Scientist: The target is the polymerase nucleotidyl transferase domain-containing protein from bacterium BMS3Abin04, possibly just one domain of it: MVTRETRLIIKKYILELEKNGLEISKVFLFGSHAYGTPSKDSDIDLLIISPQFDSKDREKYSAILWMATETVDYLIEPIGVGENFFNSNEFSPLLDLVKAKGLEIAA

The starting design is a minibinder of 93 residues: SEERKREIKRIKKIIRMLKFFINLDDDTLKSLFELILKRFKRYEKKHKATEEFKKLLEKLEEIKKNGQDVDEIRKVLREFIEYFEKLLKELEQ

This is the structural model for those sequences.
Amino acid sequence: MVTRETRLIIKKYILELEKNGLEISKVFLFGSHAYGTPSKDSDIDLLIISPQFDSKDREKYSAILWMATETVDYLIEPIGVGENFFNSNEFSPLLDLVKAKGLEIAA
Amino acid sequence: SEERKREIKRIKKIIRMLKFFINLDDDTLKSLFELILKRFKRYEKKHKATEEFKKLLEKLEEIKKNGQDVDEIRKVLREFIEYFEKLLKELEQ
């Protein structure tokens, strides 16, 4: 079960991303905080779905993902994925895992 | 200590992020400059900033005033990398 503290950190992160212009479609928590036994030093692994990661500005929005971790919590490890890739039938072990065991975070 | 381990992890992430920034194209880096500057000002407030860090931050603020030359931005970001790499080495001893 995701702790209240972890959920608040993620909410702050989502707000920071939106403040910096990211159009967020979905957010998934995965890794130890979602389905493992997290420690206090465990990364907060997030998959961020946005149409902006399908665009030529992908690197700009990747930089925004990383800068927001330093504003909110350095333990956040974000991965940005485009909507087209997320909804595709392409083989992706990470996306398969996140779709099967990840926790979608309500915005 | 646990606090030291957390600081090491944070600094490694900052170095990784800075290396990503210096490799961005000119227009992208320039468009992010104000956000980068704001981020380092926040770092100064949240952590015990050394005089060396403050001098580097002053260099970024001067670039802002003087037309945001992207080559100068990269140069100062490389100096930040050197600063954090030195700090990391001291913490890992």

Where do they meet?

Colleague: Mainly along the target's helical stretch from E59 to T71, the following segment from Y74 to E77, and a charged loop from K40 to D43. The binder presents its first two helices and the loop between them. All structures and binding changes here are computed predictions, not measurements.

Scientist: The first trial is E2R+R10H, in the binder's first helix. E2 sits near the like charge of target D41, and R10 rests against target Y74. What's the likely effect?

Colleague: A large predicted gain in binding, so both substitutions are kept. R2 forms a salt bridge with target D41, though it lies near the positive K40. H10 stays against target Y74 and hydrogen-bonds to E70, while binder R6 gains a backbone hydrogen bond to target Y74. Better pairing with these acidic residues may help, but neither substitution can take the credit alone.

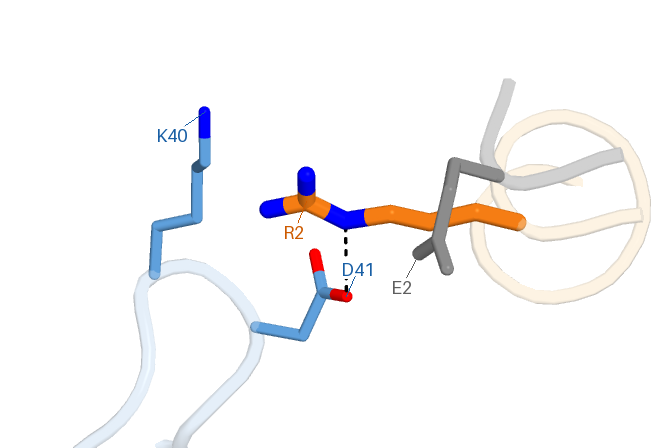
E2R beside target K40 and D41, with the old side chain gray, the new one orange and target residues blue. Only one of the repeated predictions is pictured each time, with dashes for its possible hydrogen bonds; the text goes by what most predictions agree on, which may be fewer bonds.

Scientist: Binder R16 touches target W66 and pairs with E77, while I36, in the second helix, contacts target M67. Suppose R16Y+I36K were present. Would this be a poorer binder than the best design so far?

Colleague: Yes, a much poorer one in the prediction, so the pair is dropped. Y16 retains only the W66 contact. K36 trades target M67 for a salt bridge with E70, which loses its hydrogen bond to binder H10. The lysine may disturb both the nonpolar packing and the arrangement around E70.

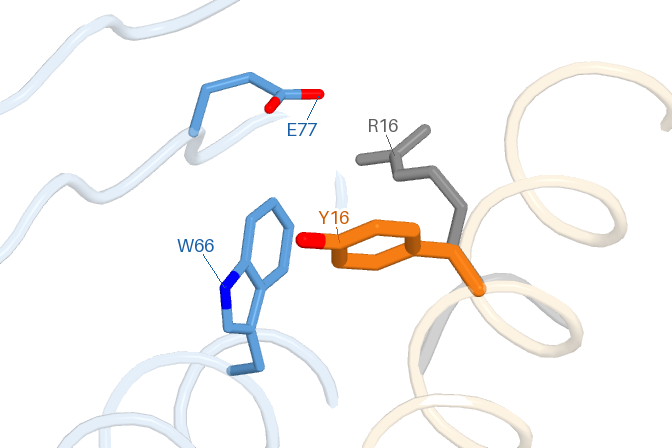
R16Y with target W66 and E77.

Scientist: D25, in the binder's loop, has no lasting contact, and S31, in the second helix, only grazes target K60. Does D25S+S31E confer improved recognition?

Colleague: Yes, predicted recognition improves, and both are carried forward. S25 and binder T28 now hydrogen-bond to target E59, and E31 forms a salt bridge with target K60. Removing an acid near a glutamate and adding one near a lysine plausibly suits the local charges.

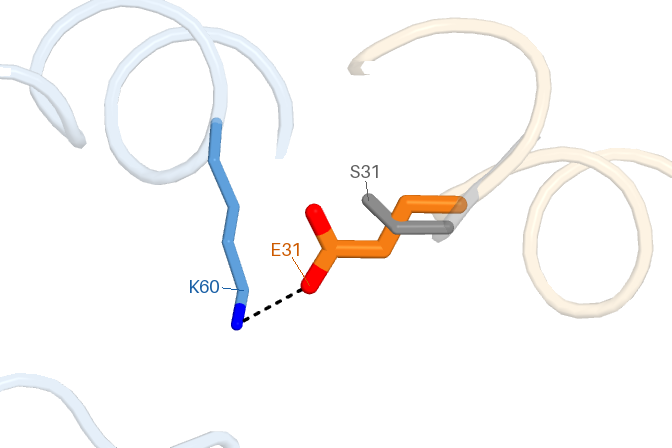
S31E with target K60.

Scientist: Binder R6 lies against target D41, forms a salt bridge with it, and hydrogen-bonds through its backbone to target Y74. In the model, does R6F tighten or loosen the complex?

Colleague: It loosens the modelled complex greatly, so R6 stays. F6 preserves the packing and the backbone bond but cannot pair with D41's charge, which suggests that the salt bridge matters.

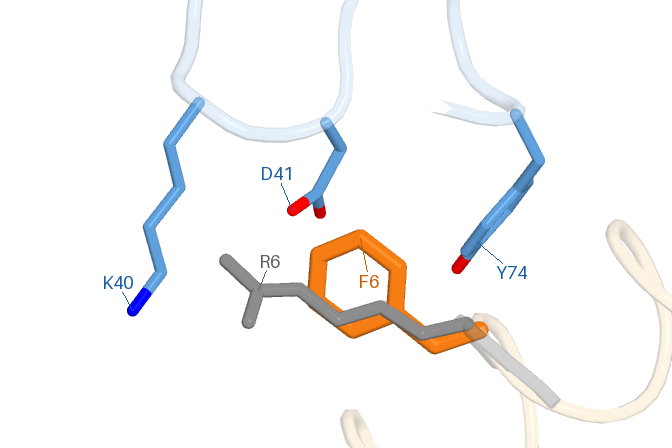
R6F with target K40, D41 and Y74.

Scientist: R6W+K46F replaces that same partner of target D41, plus a second-helix lysine that just brushes target E70. Does binding get worse or better?

Colleague: Much worse, by prediction, and neither is kept. W6 touches and hydrogen-bonds to target D41, while F46 finds no stable contact. A neutral hydrogen bond may be a poor replacement for a charge pair, though K46F could contribute.

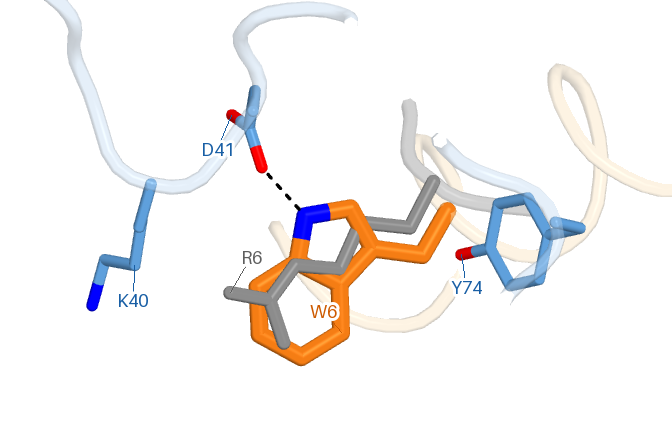
R6W with target K40, D41 and Y74.

Scientist: Binder F21, in the first helix, touches target A63 and M67, and L32, in the second, touches target K60 and M67. What's the likely effect of F21G+L32K?

Colleague: A large predicted loss in binding, so both are discarded. The variant cannot be placed reliably on the target, leaving its contacts unknown. Removing a ring and introducing a charge probably spoils the hydrophobic cluster around target M67, and glycine may also weaken the helix.

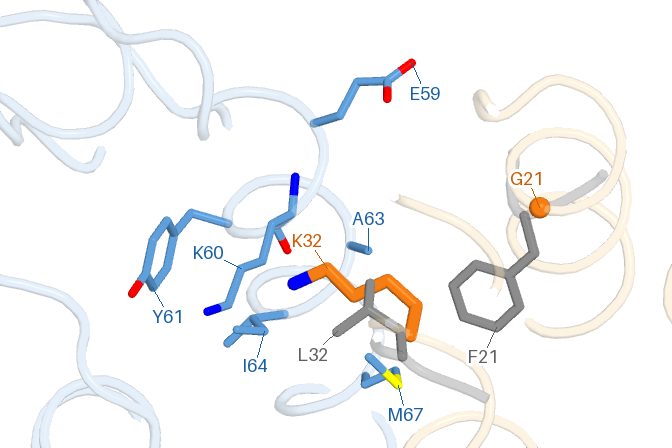
F21G+L32K overlaid on the earlier design's pose, with target E59, K60, Y61, A63, I64 and M67.

Scientist: R39, in the binder's second helix, pairs with the target's E16, touches its M67 and hydrogen-bonds to its T71. Would R39V make a poorer binder?

Colleague: No, a better one is predicted, and V39 joins the best design so far. It gives up the polar links and sits against target M67 and E70. Binder L32 now reaches target I64, and binder I36 meets M67. A compact nonpolar side chain seems to let this helix settle more snugly.

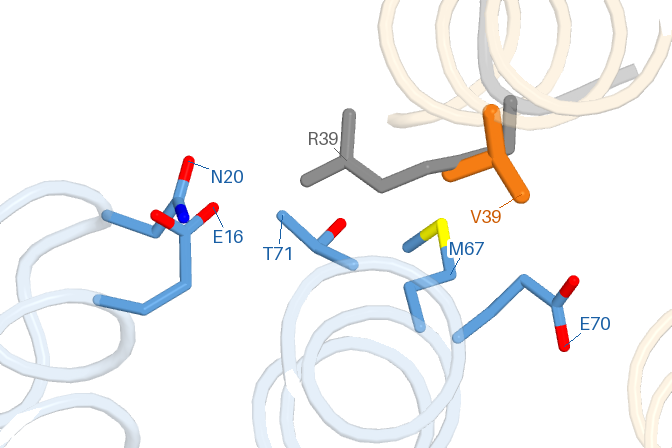
R39V with target E16, N20, M67, E70 and T71.

Scientist: Binder R16 still contacts target W66 and E77, while the terminal Q93 has no regular partner. Does R16G+Q93S improve recognition?

Colleague: No, predicted recognition is about the same, and the pair is not adopted. G16 hardly reaches W66 and S93 remains free. The salt bridge from position 16 appears dispensable, perhaps because binder K13 also pairs with target E77.

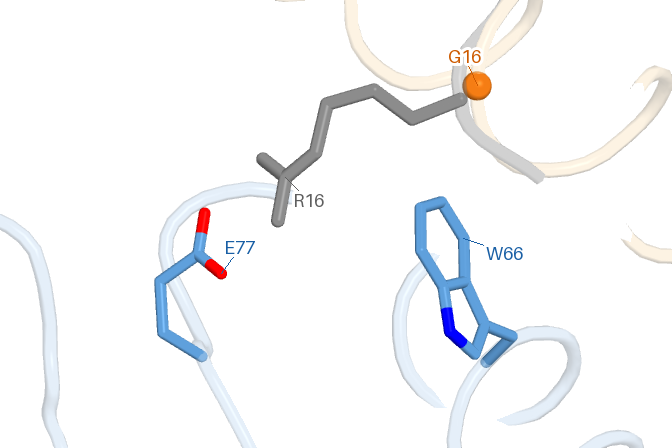
R16G with target W66 and E77.

Scientist: Binder R6 engages target D41 and Y74, and binder I36 leans on target M67. Does R6F+I36V tighten or loosen the modelled complex?

Colleague: It loosens it sharply, so neither stays. F6 touches target K40 and D41 without the salt bridge or the bond to Y74, and V36 scarcely reaches M67. The earlier result for R6F alone suggests that it could account for this loss.

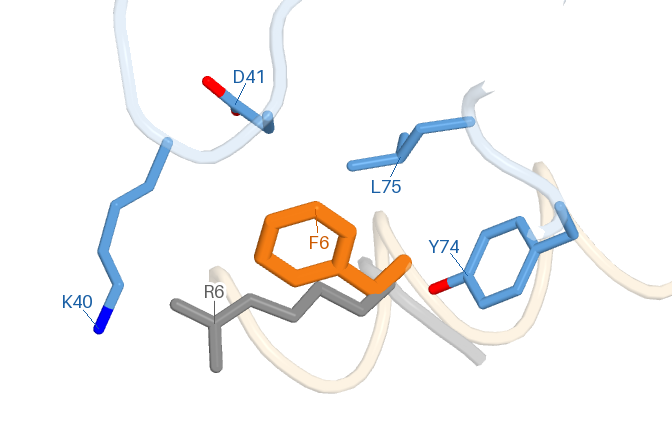
R6F with target K40, D41, Y74 and L75.

Scientist: Binder H10 hydrogen-bonds to target E70 and touches both it and Y74. R42, in the second helix, rests on target T71 and bonds to its backbone. Is binding worse or better with H10I+R42K?

Colleague: Far worse, the model predicts, and both are dropped. I10 keeps only Y74, K42 touches T71 without the hydrogen bond, and binder R6 loses its backbone bond to target Y74. Isoleucine offers E70 no polar partner, a plausible cause, although the two effects are not separated.

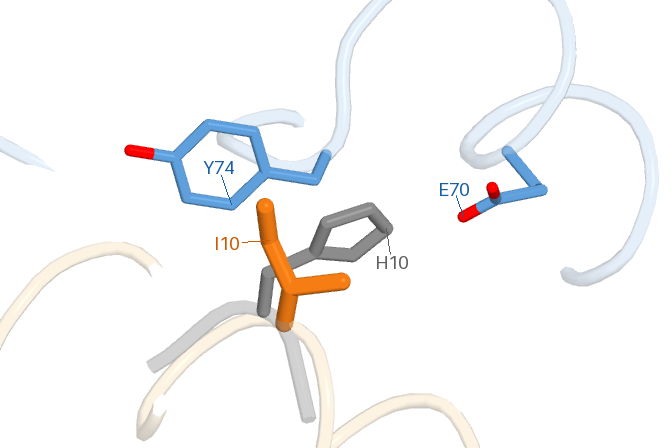
H10I with target E70 and Y74.

Scientist: M17, in the binder's first helix, lies across target W66 and M67, and binder R42 holds target T71. What's the likely effect of M17I+R42Y?

Colleague: No real change in predicted binding, so the design stands. I17 keeps W66 but loses M67, and Y42 reproduces the arginine's contacts. New contacts from binder K13 to target T69 and binder F21 to target A63 may compensate.

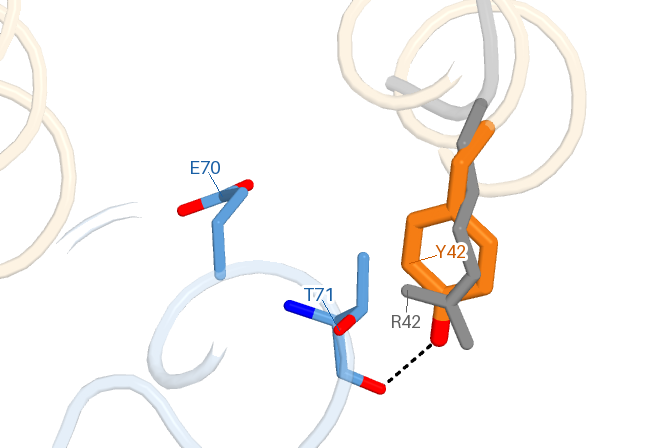
R42Y with target E70 and T71.

Scientist: Binder R2 touches target K40 and pairs with D41, and binder R42 bonds to target T71. Suppose R2E+R42D reversed both charges. Would the binder be poorer?

Colleague: No, it is predicted to be about as good, and neither is adopted. E2 again faces the like charge of D41, and D42 leaves the target, though binder K46 picks up T71's backbone. Neither arginine seems essential, which hints that H10 matters more in the first trial's gain.

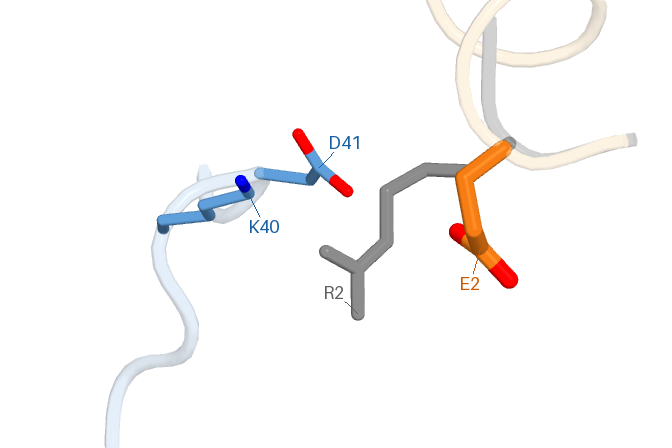
R2E with target K40 and D41.

Scientist: R2E+R16G removes the binder arginines paired with target D41 and E77. Does it confer improved recognition?

Colleague: No, computed recognition is essentially unaffected, and the arginines remain. Both salt bridges disappear in the variant, and binder K13 loses packing against target W66 and T69, while binder M17 gains target E70. These two charge pairs apparently contribute little.

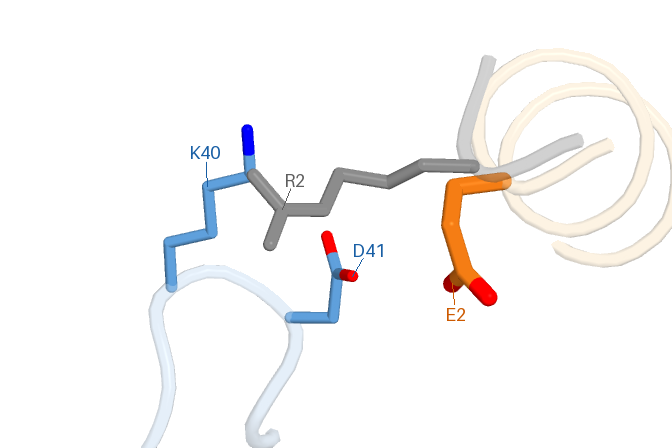
R2E beside target K40 and D41.

Scientist: Binder F21 sits against target M67. In the model, does F21Y tighten or loosen the complex?

Colleague: It loosens the modelled complex, so F21 is retained. Y21 still touches target M67, but binder M17 no longer does. The added hydroxyl may fit poorly in this nonpolar cluster and shift its neighbour.

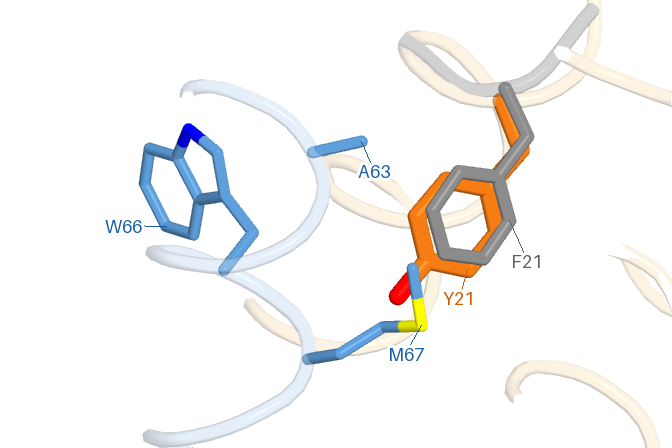
F21Y with target A63, W66 and M67.

Scientist: L24, in the binder's loop, covers target E59 and A63, and L35, in the second helix, meets target M67. Does binding get worse or better with L24A+L35V?

Colleague: It is expected to get much worse, so both leucines stay. A24 loses A63 and only skims E59. V35 still meets M67, but binder I36 loses that contact and binder F20 loses target W66. The shorter side chains probably leave the interface underfilled.

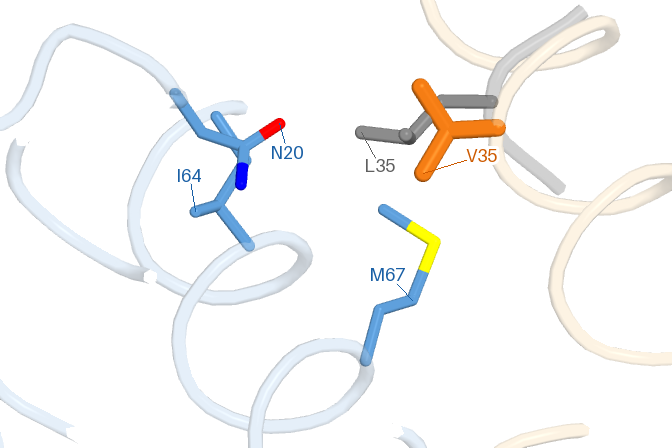
L35V with target N20, I64 and M67.

Scientist: I14, in the binder's first helix, touches target E70. What's the likely effect of I14L?

Colleague: Little predicted change, so I14 stays. Leucine makes the same contact, and its similar size and nonpolar character presumably serve equally well.

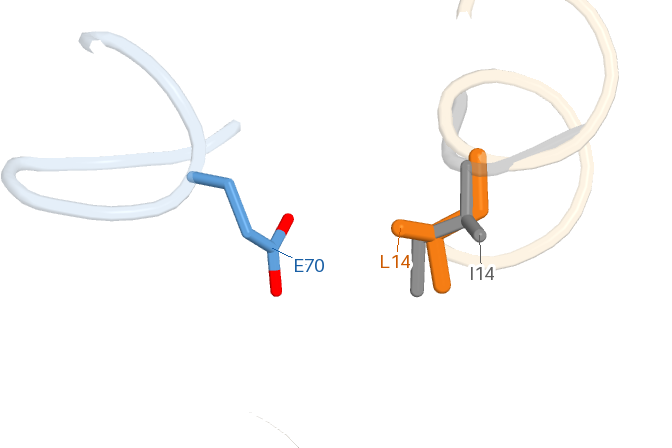
I14L with target E70.

Scientist: F20, in the binder's first helix, spans target S62, A63 and W66, and binder L35 touches target M67. Would F20L+L35E make a poorer binder?

Colleague: No, about as good in the prediction, and the pair is not carried forward. L20 keeps A63 and W66, and E35 still lies against M67, perhaps using its nonpolar stem. That tolerance points toward L24A in the earlier loss, though valine's branched shape could also be responsible.

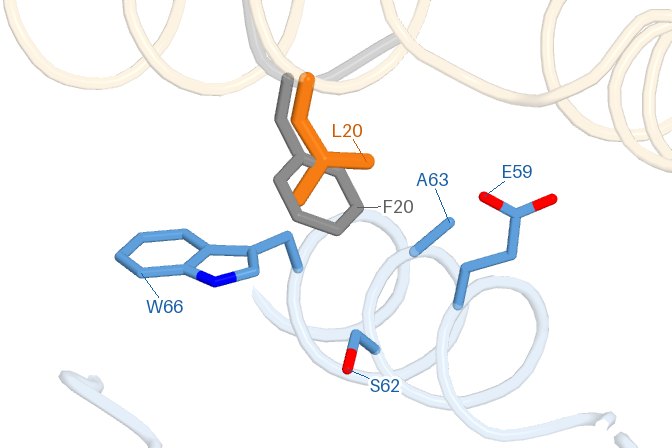
F20L with target E59, S62, A63 and W66.

Scientist: Does R16G alone, removing the binder side chain that meets target W66 and E77, improve recognition?

Colleague: No, predicted recognition hardly changes, and R16 is kept. G16 makes no persistent contact. Since deleting the side chain costs so little, the loss with R16Y+I36K more probably comes from the added lysine or tyrosine than from the missing salt bridge.

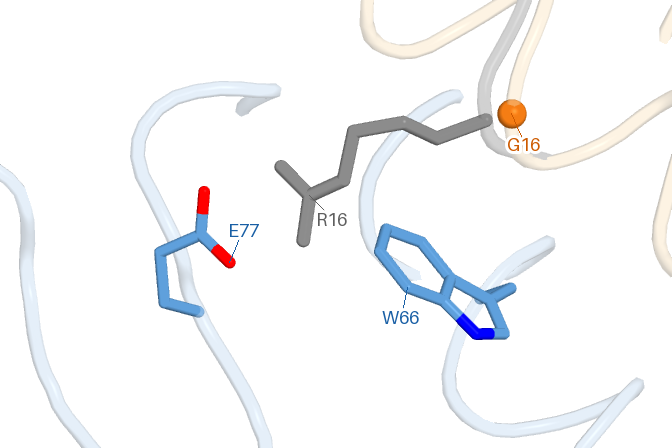
R16G beside target W66 and E77.

Scientist: Which design is best overall?

Colleague: The one carrying E2R+R10H+D25S+S31E+R39V, predicted to bind far better than the start, with a confidently modelled interface: SRERKREIKHIKKIIRMLKFFINLSDDTLKELFELILKVFKRYEKKHKATEEFKKLLEKLEEIKKNGQDVDEIRKVLREFIEYFEKLLKELEQ

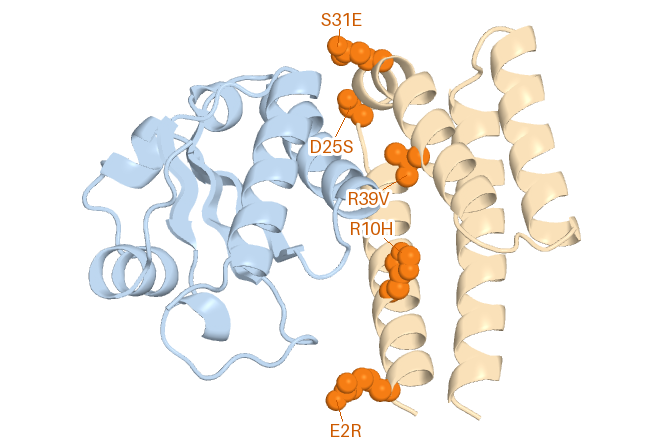
The whole final complex, with the target pale blue, the binder pale orange and side chains that differ from the start as orange spheres.

Scientist: What does this target want from a binder?

Colleague: The predictions favor a hydrophobic centre with matched polar edges. Binder F21, L24, L32, I36 and a compact V39 cover the patch around target A63, I64 and M67. On one side, they favor arginine at binder position 6 for target D41 and, less certainly, a hydrogen-bonding histidine at 10 for target E70. On the other, binder S25 and E31 together suit target E59 and K60. Binder K9 and K13 also form salt bridges and bond to the target's backbone, but no trial tests them.

Binder positions 2, 14, 16, 17, 20, 35 and 42 each tolerate some change, so a visible contact need not be an important one. The predictions argue against aromatics at 6 and tyrosine at 21. From paired substitutions, they also caution against cutting back the side chains at 21 and 24, or placing lysine at 32 or 36, beside the target's M67.